Interviewer: The target is the zebrafish E3 ubiquitin-protein ligase MYLIP-A: MLCHVTRPDAVVMEIEVDAKANGEDCLNKVCRKLGIIEVDYFGLQFSGSKGENLWLNLRNRISQQMDNLTPCRLRLRVKFFVEPHLILQEQTRHLFFMHVKEDLHRGHLRMCSEQAQELSALLAQAEFGDYNQNTAKYWYTELCGSEPNQTTINSIIAKHKALEGLSQASVEYQALQLVSSLEHYGVEWHWARDAEAQRLAIGVGPEGIAICRDDFSLVNRISYPIIQIATQSGKSVYLTVTKESSDSVVLLFKLISNRAASGLYRAITETHAFYRCDT

The starting binder is a nanobody: EVKLVESGGGLVQPGGSLRLSCAASGFTFSDDTMSWYRQTPGKQRDLVADIDSEGSTKYADSVKGRFTISRDNTKNTVYLQMNSLKPEDTAVYYCTTYHRVHTMDFGTETYYWGQGTQVTVSS

Folding the sequences together gives this model.
């Protein structure tokens, strides 16, 4: 069985696995080829038939999870984020950086103007090197998605010049340090609806779950210690949480498909398990 | 308390037919995907068919055109009509649901399976 595994830097790897291979078999081959020993941070994603972005279950057969196996199309992504200083390998930090760069490009990271300008300078130094007045305008337009105003451009230029001579690895590390300070670092987002069919964004992160409206305004924050039980039934995920009175309440999230509901259920249970052990 | 009870298995000649039933309780049946799996001794359980809450079906390649999954939400029951049976279809047939429970404190996970019904295809 041939897998086309797309790295966070868009490079496609061809990985051959046994016809009965589990997801873990493929991930281990990918990480071995990349020289990554820190396998536990990574997973493989694929697209569901309703446009879902799904994690391949590493303990189950690939052939039982995928709709198309000729070829099996997967994406190598960071599944669990940690503080940059905890990452041992430079190649691991590079893959974290590329994942974060994609998230910024897609508008999934929120930051103030000063942080955004600082990050833009770091990205420019990492991708294009030292400031060059002949080409920098095209760099910043590409990074920002549209042409920034002149005041913003001048701020980015000043910050970029201050990075002169820094290596790609050094500025990638600085970029990860900056992004790791943001409120939603390491948060995985899931679209859902509540019992009244109102659209919610559910953020699953290292410390718990953020329940947000569709504009990402916070409705509630639930830490893992108050979650007693997570249940998946069909397209629904239920959380039994402890109230301040020590009584329990059940929260309902309805998702677009059974696969999407399984994705949220696994995100909650696996993220809790990962960070519980990372102390 | 999720409960799944399979019935309708038995001995049949090659080319024959059987209809399996699975009675379900203890969860919202109409919202769930229901599935049939089968298992031969010493092997893993393999998916045979599933049917989602909207009636959309999926079949293993080995049973396409011979088996039909259906559901009756008023009776909380899923069915598997098995036609043109072959000796290779001999197995214990289990129904299951996409209903699972995880206890956060202990990290334990509960899945729900019926006790199974034996299907034997032999001359």
């Amino acid at each position: 069985m041939l897998c086309h595994v797309t790295r966070p830097d868009a490079v496609v790897m061809e990985i051959e696995v046994d016809a009965k291979a589990n997801g873990e078999d493929c991930l281990n081959k990918v990480c071995r080829k990349l020289g990554i020993i820190e396998v536990d941070y990574f997973g493989l994603q694929f697209s569901g038939s309703k446009g879902e972005n799904l994690w391949l279950n590493l303990r189950n057969r690939i052939s039982q999870q995928m709709d198309n196996l000729t070829p099996c199309r997967l994406r190598l992504r960071v599944k669990f984020f940690v503080e940059p200083h905890l990452i041992l390998q430079e190649q691991t930090r590079h893959l974290f950086f590329m994942h974060v760069k994609e998230d910024l490009h897609r508008g999934h990271l929120r930051m103030c103007s000063e942080q955004a300008q600082e990050l833009s300078a770091l990205l420019a130094q990492a991708e294009f090197g030292d400031y060059n007045q002949n080409t920098a305008k095209y760099w910043y337009t590409e990074l920002c998605g549209s042409e920034p105003n002149q005041t913003t451009i001048n701020s980015i230029i000043a910050k970029h010049k201050a990075l002169e001579g820094l290596s790609q690895a050094s500025v990638e590390y600085q970029a990860l340090q900056l992004v790791s300070s943001l409120e939603h670092y390491g948060v995985e987002w899931h679209w859902a609806r509540d019992a009244e069919a109102q659209r919610l964004a559910i953020g699953v992160g290292p410390e718990g779950i953020a329940i947000c409206r569709d504009d990402f305004s916070l409705v509630n924050r639930i830490s893992y210690p108050i979650i007693q039980i997570a249940t998946q039934s069909g397209k629904s995920v239920y959380l039994t949480v402890t109230k301040e009175s020590s009584d329990s309440v059940v929260l309902l999230f309805k998702l677009i498909s059974n696969r999407a509901a399984s994705g949220l259920y696994r995100a909650i249970t696996e993220t809790h398990a990962f960070y519980r052990c990372d102390t | 308390e999720v409960k799944l009870v399979e019935s309708g298995g038995g001995l049949v000649q090659p080319g024959g037919s059987l209809r399996l039933s699975c009675a379900a309780s203890g969860f919202t049946f109409s919202d769930d995907t229901m599935s049939w799996y089968r298992q031969t001794p010493g092997k893993q359980r393999d998916l045979v068919a599933d049917i989602d809450s909207e009636g959309s079906t999926k079949y293993a390649d080995s049973v396409k055109g011979r088996f039909t999954i259906s559901r009756d939400n008023t009776k909380n029951t899923v069915y598997l009509q098995m036609n043109s049976l072959k000796p290779e279809d001999t197995a214990v047939y289990y129904c299951t649901t996409y209903h699972r429970v995880h206890t956060m404190d202990f990290g334990t996970e509960t899945y729900y399976w019926g006790q199974g019904t034996q299907v034997t295809v032999s001359s």

Where do they meet?

Designer: The binder's CDR3 loop pairs backbones with the target strand Q228 to S233 and rests against helical target residues Y265, T269 and H272. Numbering is sequential along each chain. All structures and outcomes here are computed, not measured.

Interviewer: I can only afford mutations that improve binding. Does Y98H with H99E qualify?

Designer: Binder Y98 rests on target N258, and H99 hydrogen-bonds to target S233. The pair doesn't qualify; predicted binding drops sharply. No reliable pose emerges, so contacts cannot explain why.

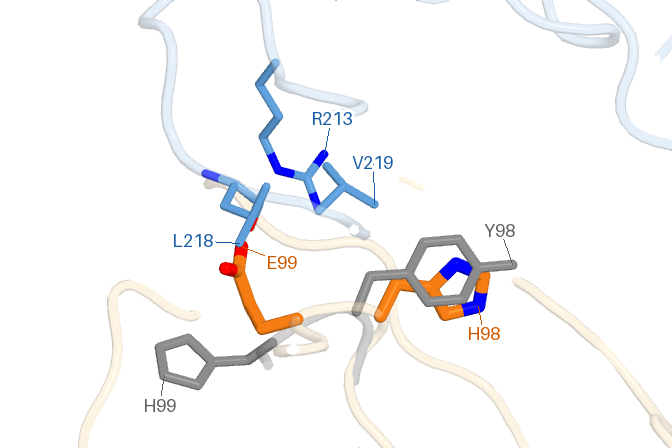
Y98H and H99E near target R213, L218 and V219, earlier binder superimposed, with old side chains gray, new ones orange and target residues blue. These views use one predicted model apiece and draw its polar contacts as dashes; the text goes by what most predictions agree on, which may be fewer bonds.

Interviewer: Is a design with H99W and V101G tighter or looser?

Designer: Binder H99 bonds to target S233, while V101 grazes the target strand and Y265. Much looser, by prediction, with no convincing pose. Tryptophan may be too bulky, or glycine may slacken the loop.

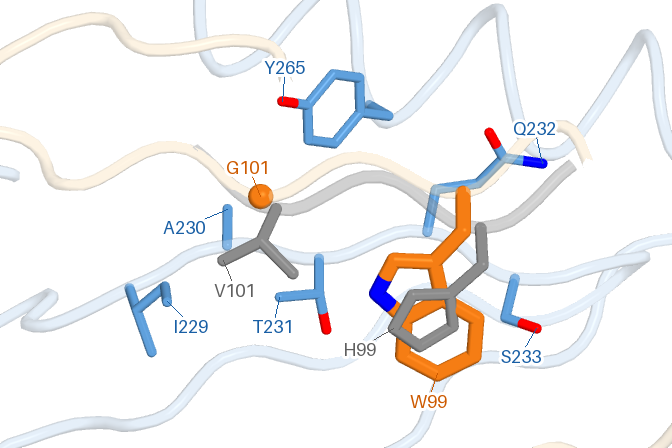
H99W and V101G beside target I229 to S233 and Y265.

Interviewer: Would D32Y with H99N be a step backward?

Designer: Both original residues hydrogen-bond to target S233, and D32 also to the target's G234 backbone. Yes, predicted binding worsens greatly, so the starting design stays. The pose is uncertain, perhaps because both partners of S233 change together.

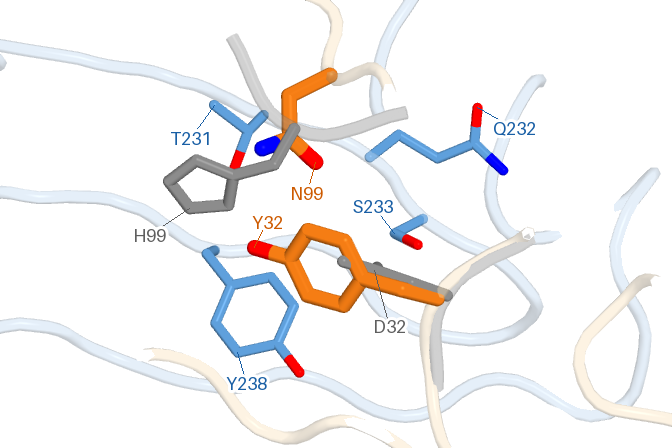
D32Y and H99N near target T231, Q232, S233 and Y238, earlier binder superimposed.

Interviewer: True or false: H99Y with H102Y costs some binding.

Designer: Binder H99 bonds to target S233; H102 pairs backbones with target A230 and lies against Y265 and T269. False; predicted binding improves, making this the best design so far. Y99 rests on target T231 and S233, while Y102 keeps the histidine's contacts and adds packing and a hydrogen bond with target H272. Tyrosine's longer reach may help at either position.

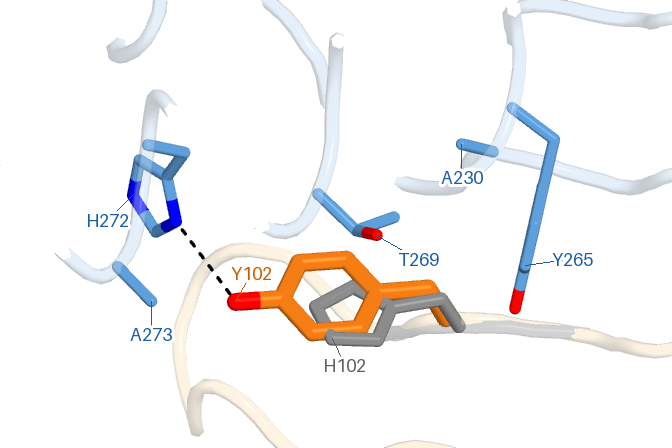
H102Y among target A230, Y265, T269 and H272.

Interviewer: What happens if I add R100Q and T103H?

Designer: Binder R100 pairs backbones with target Q232 and leans on Y265, near the like-charged R266; T103 brushes target Q228. Predicted binding stays put, so neither is kept. Q100 hydrogen-bonds to target Q232 and R266, and H103 meets target I229, but lost contacts with target H272 and R276 may offset that.

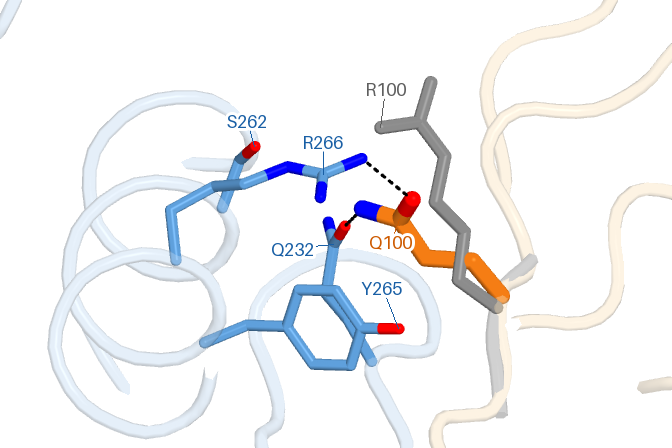
R100Q beside target Q232, S262, Y265 and R266.

Interviewer: Does Y99W with Y102H qualify as an improvement?

Designer: Binder Y99 covers target T231 and S233, and Y102 reaches target A230, Y265, T269 and H272. It doesn't; predicted binding plunges, leaving no dependable pose. The starting design docks with H102, so I suspect the bulky tryptophan, though it is never tested alone.

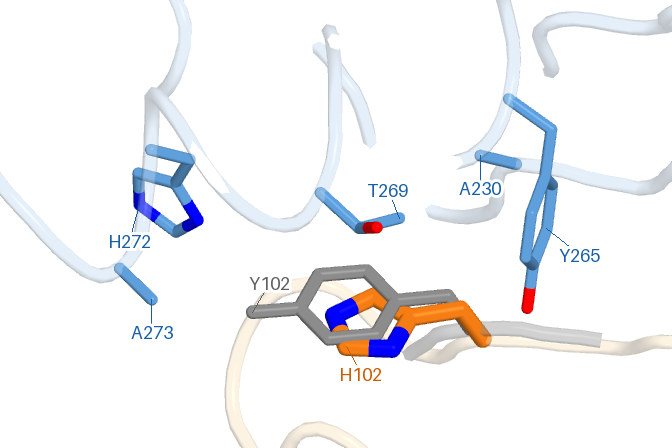
Y102H among target A230, Y265, T269 and H272.

Interviewer: Tighter or looser with D32S and F106D?

Designer: Binder D32 bonds to target S233 and G234; F106 skims target R276. Neither; predicted affinity roughly matches the best design so far, which stays. Both new residues make only glancing contact. Binder D31 gains bonds to target S236, Y238 and K254, possibly compensating.

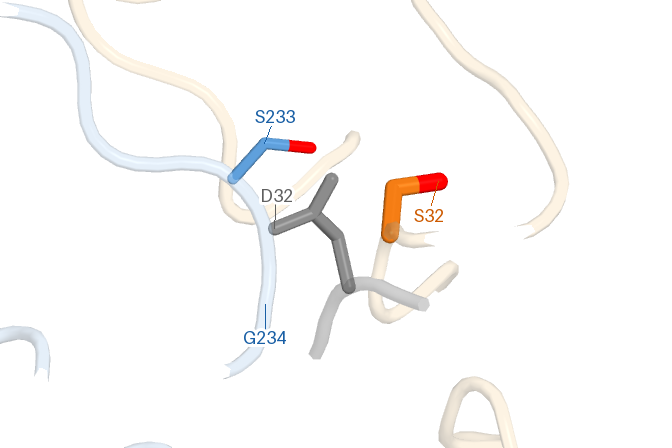
D32S beside target S233 and G234.

Interviewer: Would D32N with V101T set the binder back?

Designer: Binder D32 holds target S233 and G234, while V101 hardly reaches the strand. No, it is a predicted step forward, and both carry over. N32 preserves the aspartate's bonds without its charge, and T101 settles against target T231. Either the neutral amide or the added packing could be responsible.

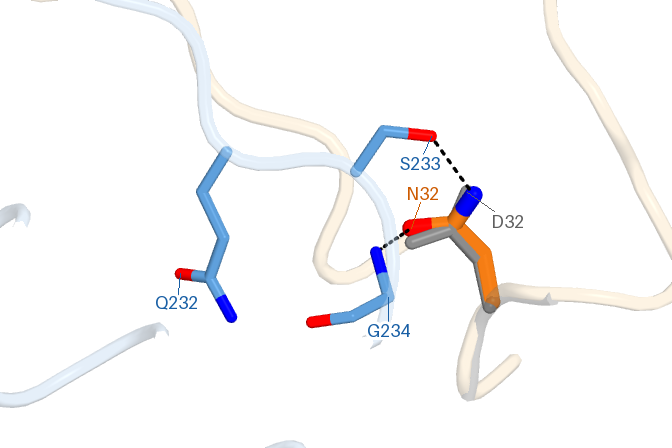
D32N beside target Q232, S233 and G234.

Interviewer: True or false: G107A sacrifices binding.

Designer: Binder G107 only grazes target R276. True, and the predicted loss is large, with no trustworthy pose. Glycine allows backbone angles that alanine resists, so the loop may need it to turn.

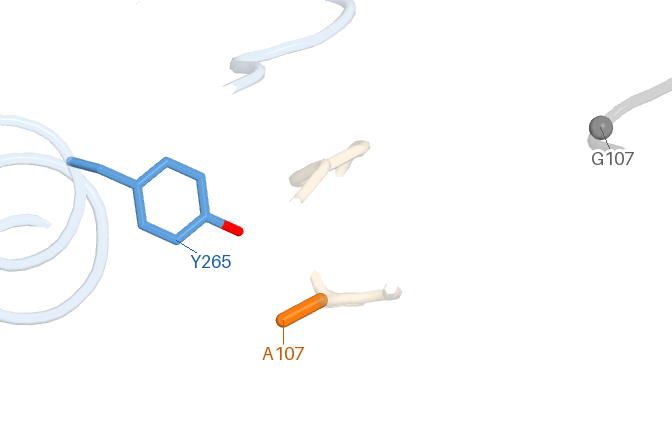
G107A with target Y265, earlier binder superimposed.

Interviewer: Suppose I introduce T101V and Y102W. What happens?

Designer: Binder T101 sits on target T231, and Y102 contacts target A230, Y265 and T269. Predicted binding decreases steeply, and the placement is unresolved. Earlier designs tolerate V101, which suggests that tryptophan fits poorly against the helix.

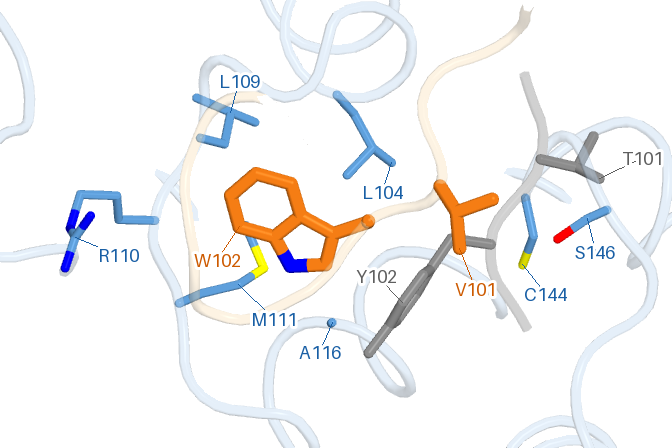
T101V and Y102W near target L109, R110 and M111, earlier binder superimposed.

Interviewer: Does M104F with F106E earn a place in my budget?

Designer: Binder M104 nestles among target Y224, I227, Q228 and H272, with backbone bonds to Q228 and R276; F106 scarcely meets target R276. It does; predicted binding rises, giving a new best design so far. F104 additionally contacts target I229, A230 and I268, and E106 now supplies a backbone bond to target R276. The ring plausibly fills this hydrophobic pocket better, though the two effects aren't separated.

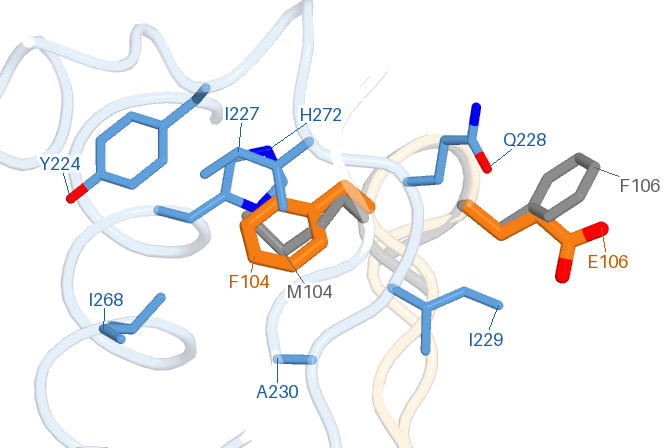
M104F and F106E with target Y224, I227, I229, I268 and H272.

Interviewer: Is D31N with Y102H tighter or looser than that?

Designer: Binder D31 brushes target S233 and G234; Y102 lies along the helix, bonding to target H272. Far looser, as modelled. N31 makes little contact, H102 misses target H272, and binder N32 and T101 lose hold of target S233 and T231. The shorter ring may be responsible, but D31N could contribute.

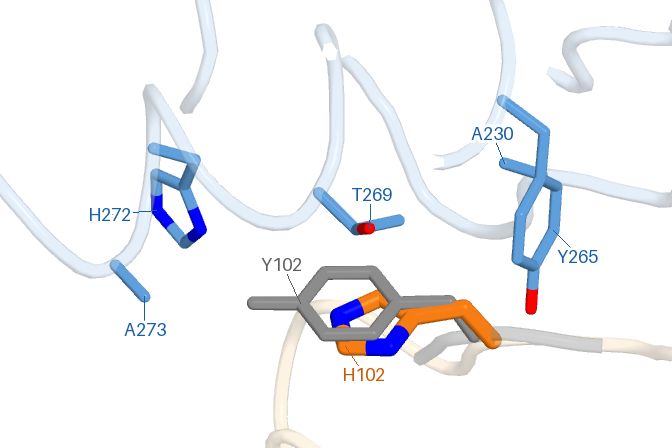
Y102H beside target A230, Y265, T269 and H272.

Interviewer: Would N32Q be a step backward?

Designer: Binder N32 hydrogen-bonds to target S233 and the G234 backbone. Yes, predicted binding worsens. Q32 loses those bonds, Y99 lifts off the target strand, and E54 loses its salt bridge to target K235. The serine design also gives up the bonds at 32 without a net cost, so glutamine's length probably disturbs its neighbours.

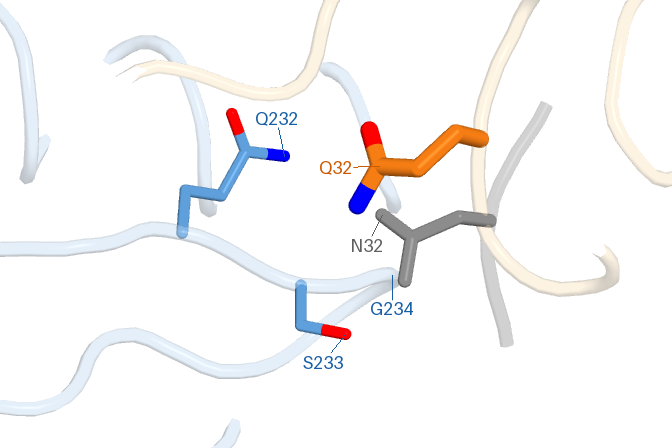
N32Q beside target Q232, S233 and G234.

Interviewer: True or false: Y102S with F104V costs binding.

Designer: Binder Y102 covers the target helix, and F104 fills the adjoining pocket. True; the predicted loss is severe, and no credible pose remains. Shrinking both rings likely removes too much packing.

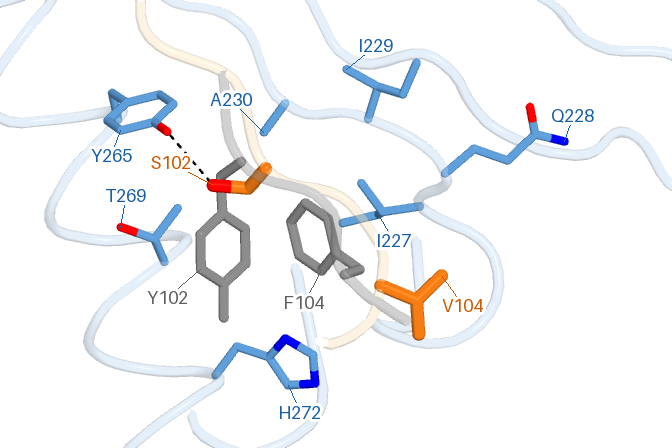
Y102S and F104V near target I227 to A230, Y265, T269 and H272.

Interviewer: Which design is best overall?

Designer: The one carrying D32N, H99Y, V101T, H102Y, M104F and F106E. It has a confidently modelled interface and is predicted to bind far better than the start.

Its sequence is: EVKLVESGGGLVQPGGSLRLSCAASGFTFSDNTMSWYRQTPGKQRDLVADIDSEGSTKYADSVKGRFTISRDNTKNTVYLQMNSLKPEDTAVYYCTTYYRTYTFDEGTETYYWGQGTQVTVSS

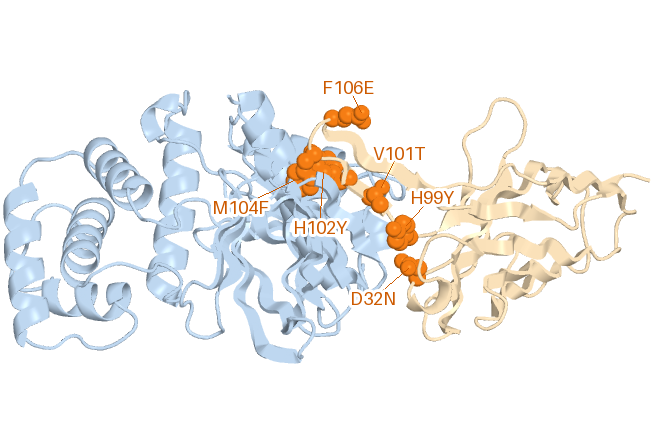
The final complex, target pale blue and binder pale orange, with side chains that differ from the start as orange spheres.

Interviewer: What does this target want from a binder?

Designer: The predictions favor a CDR3 whose positions 100, 102 and 104 pair backbones with target Q232, A230 and Q228. On the binder, they favor tyrosine at 99 over the strand, tyrosine at 102 reaching target H272, and phenylalanine at 104 in the hydrophobic pocket. Compact, polar N32 and T101, along with E106 and the E54 salt bridge, round out the interface. The favorable mutations come in pairs, so individual credit is uncertain.

The predictions argue for keeping binder G107 and avoiding glutamine at 32. Less directly, they warn against tryptophan at 99 or 102, and against shrinking the side chains at 102 and 104.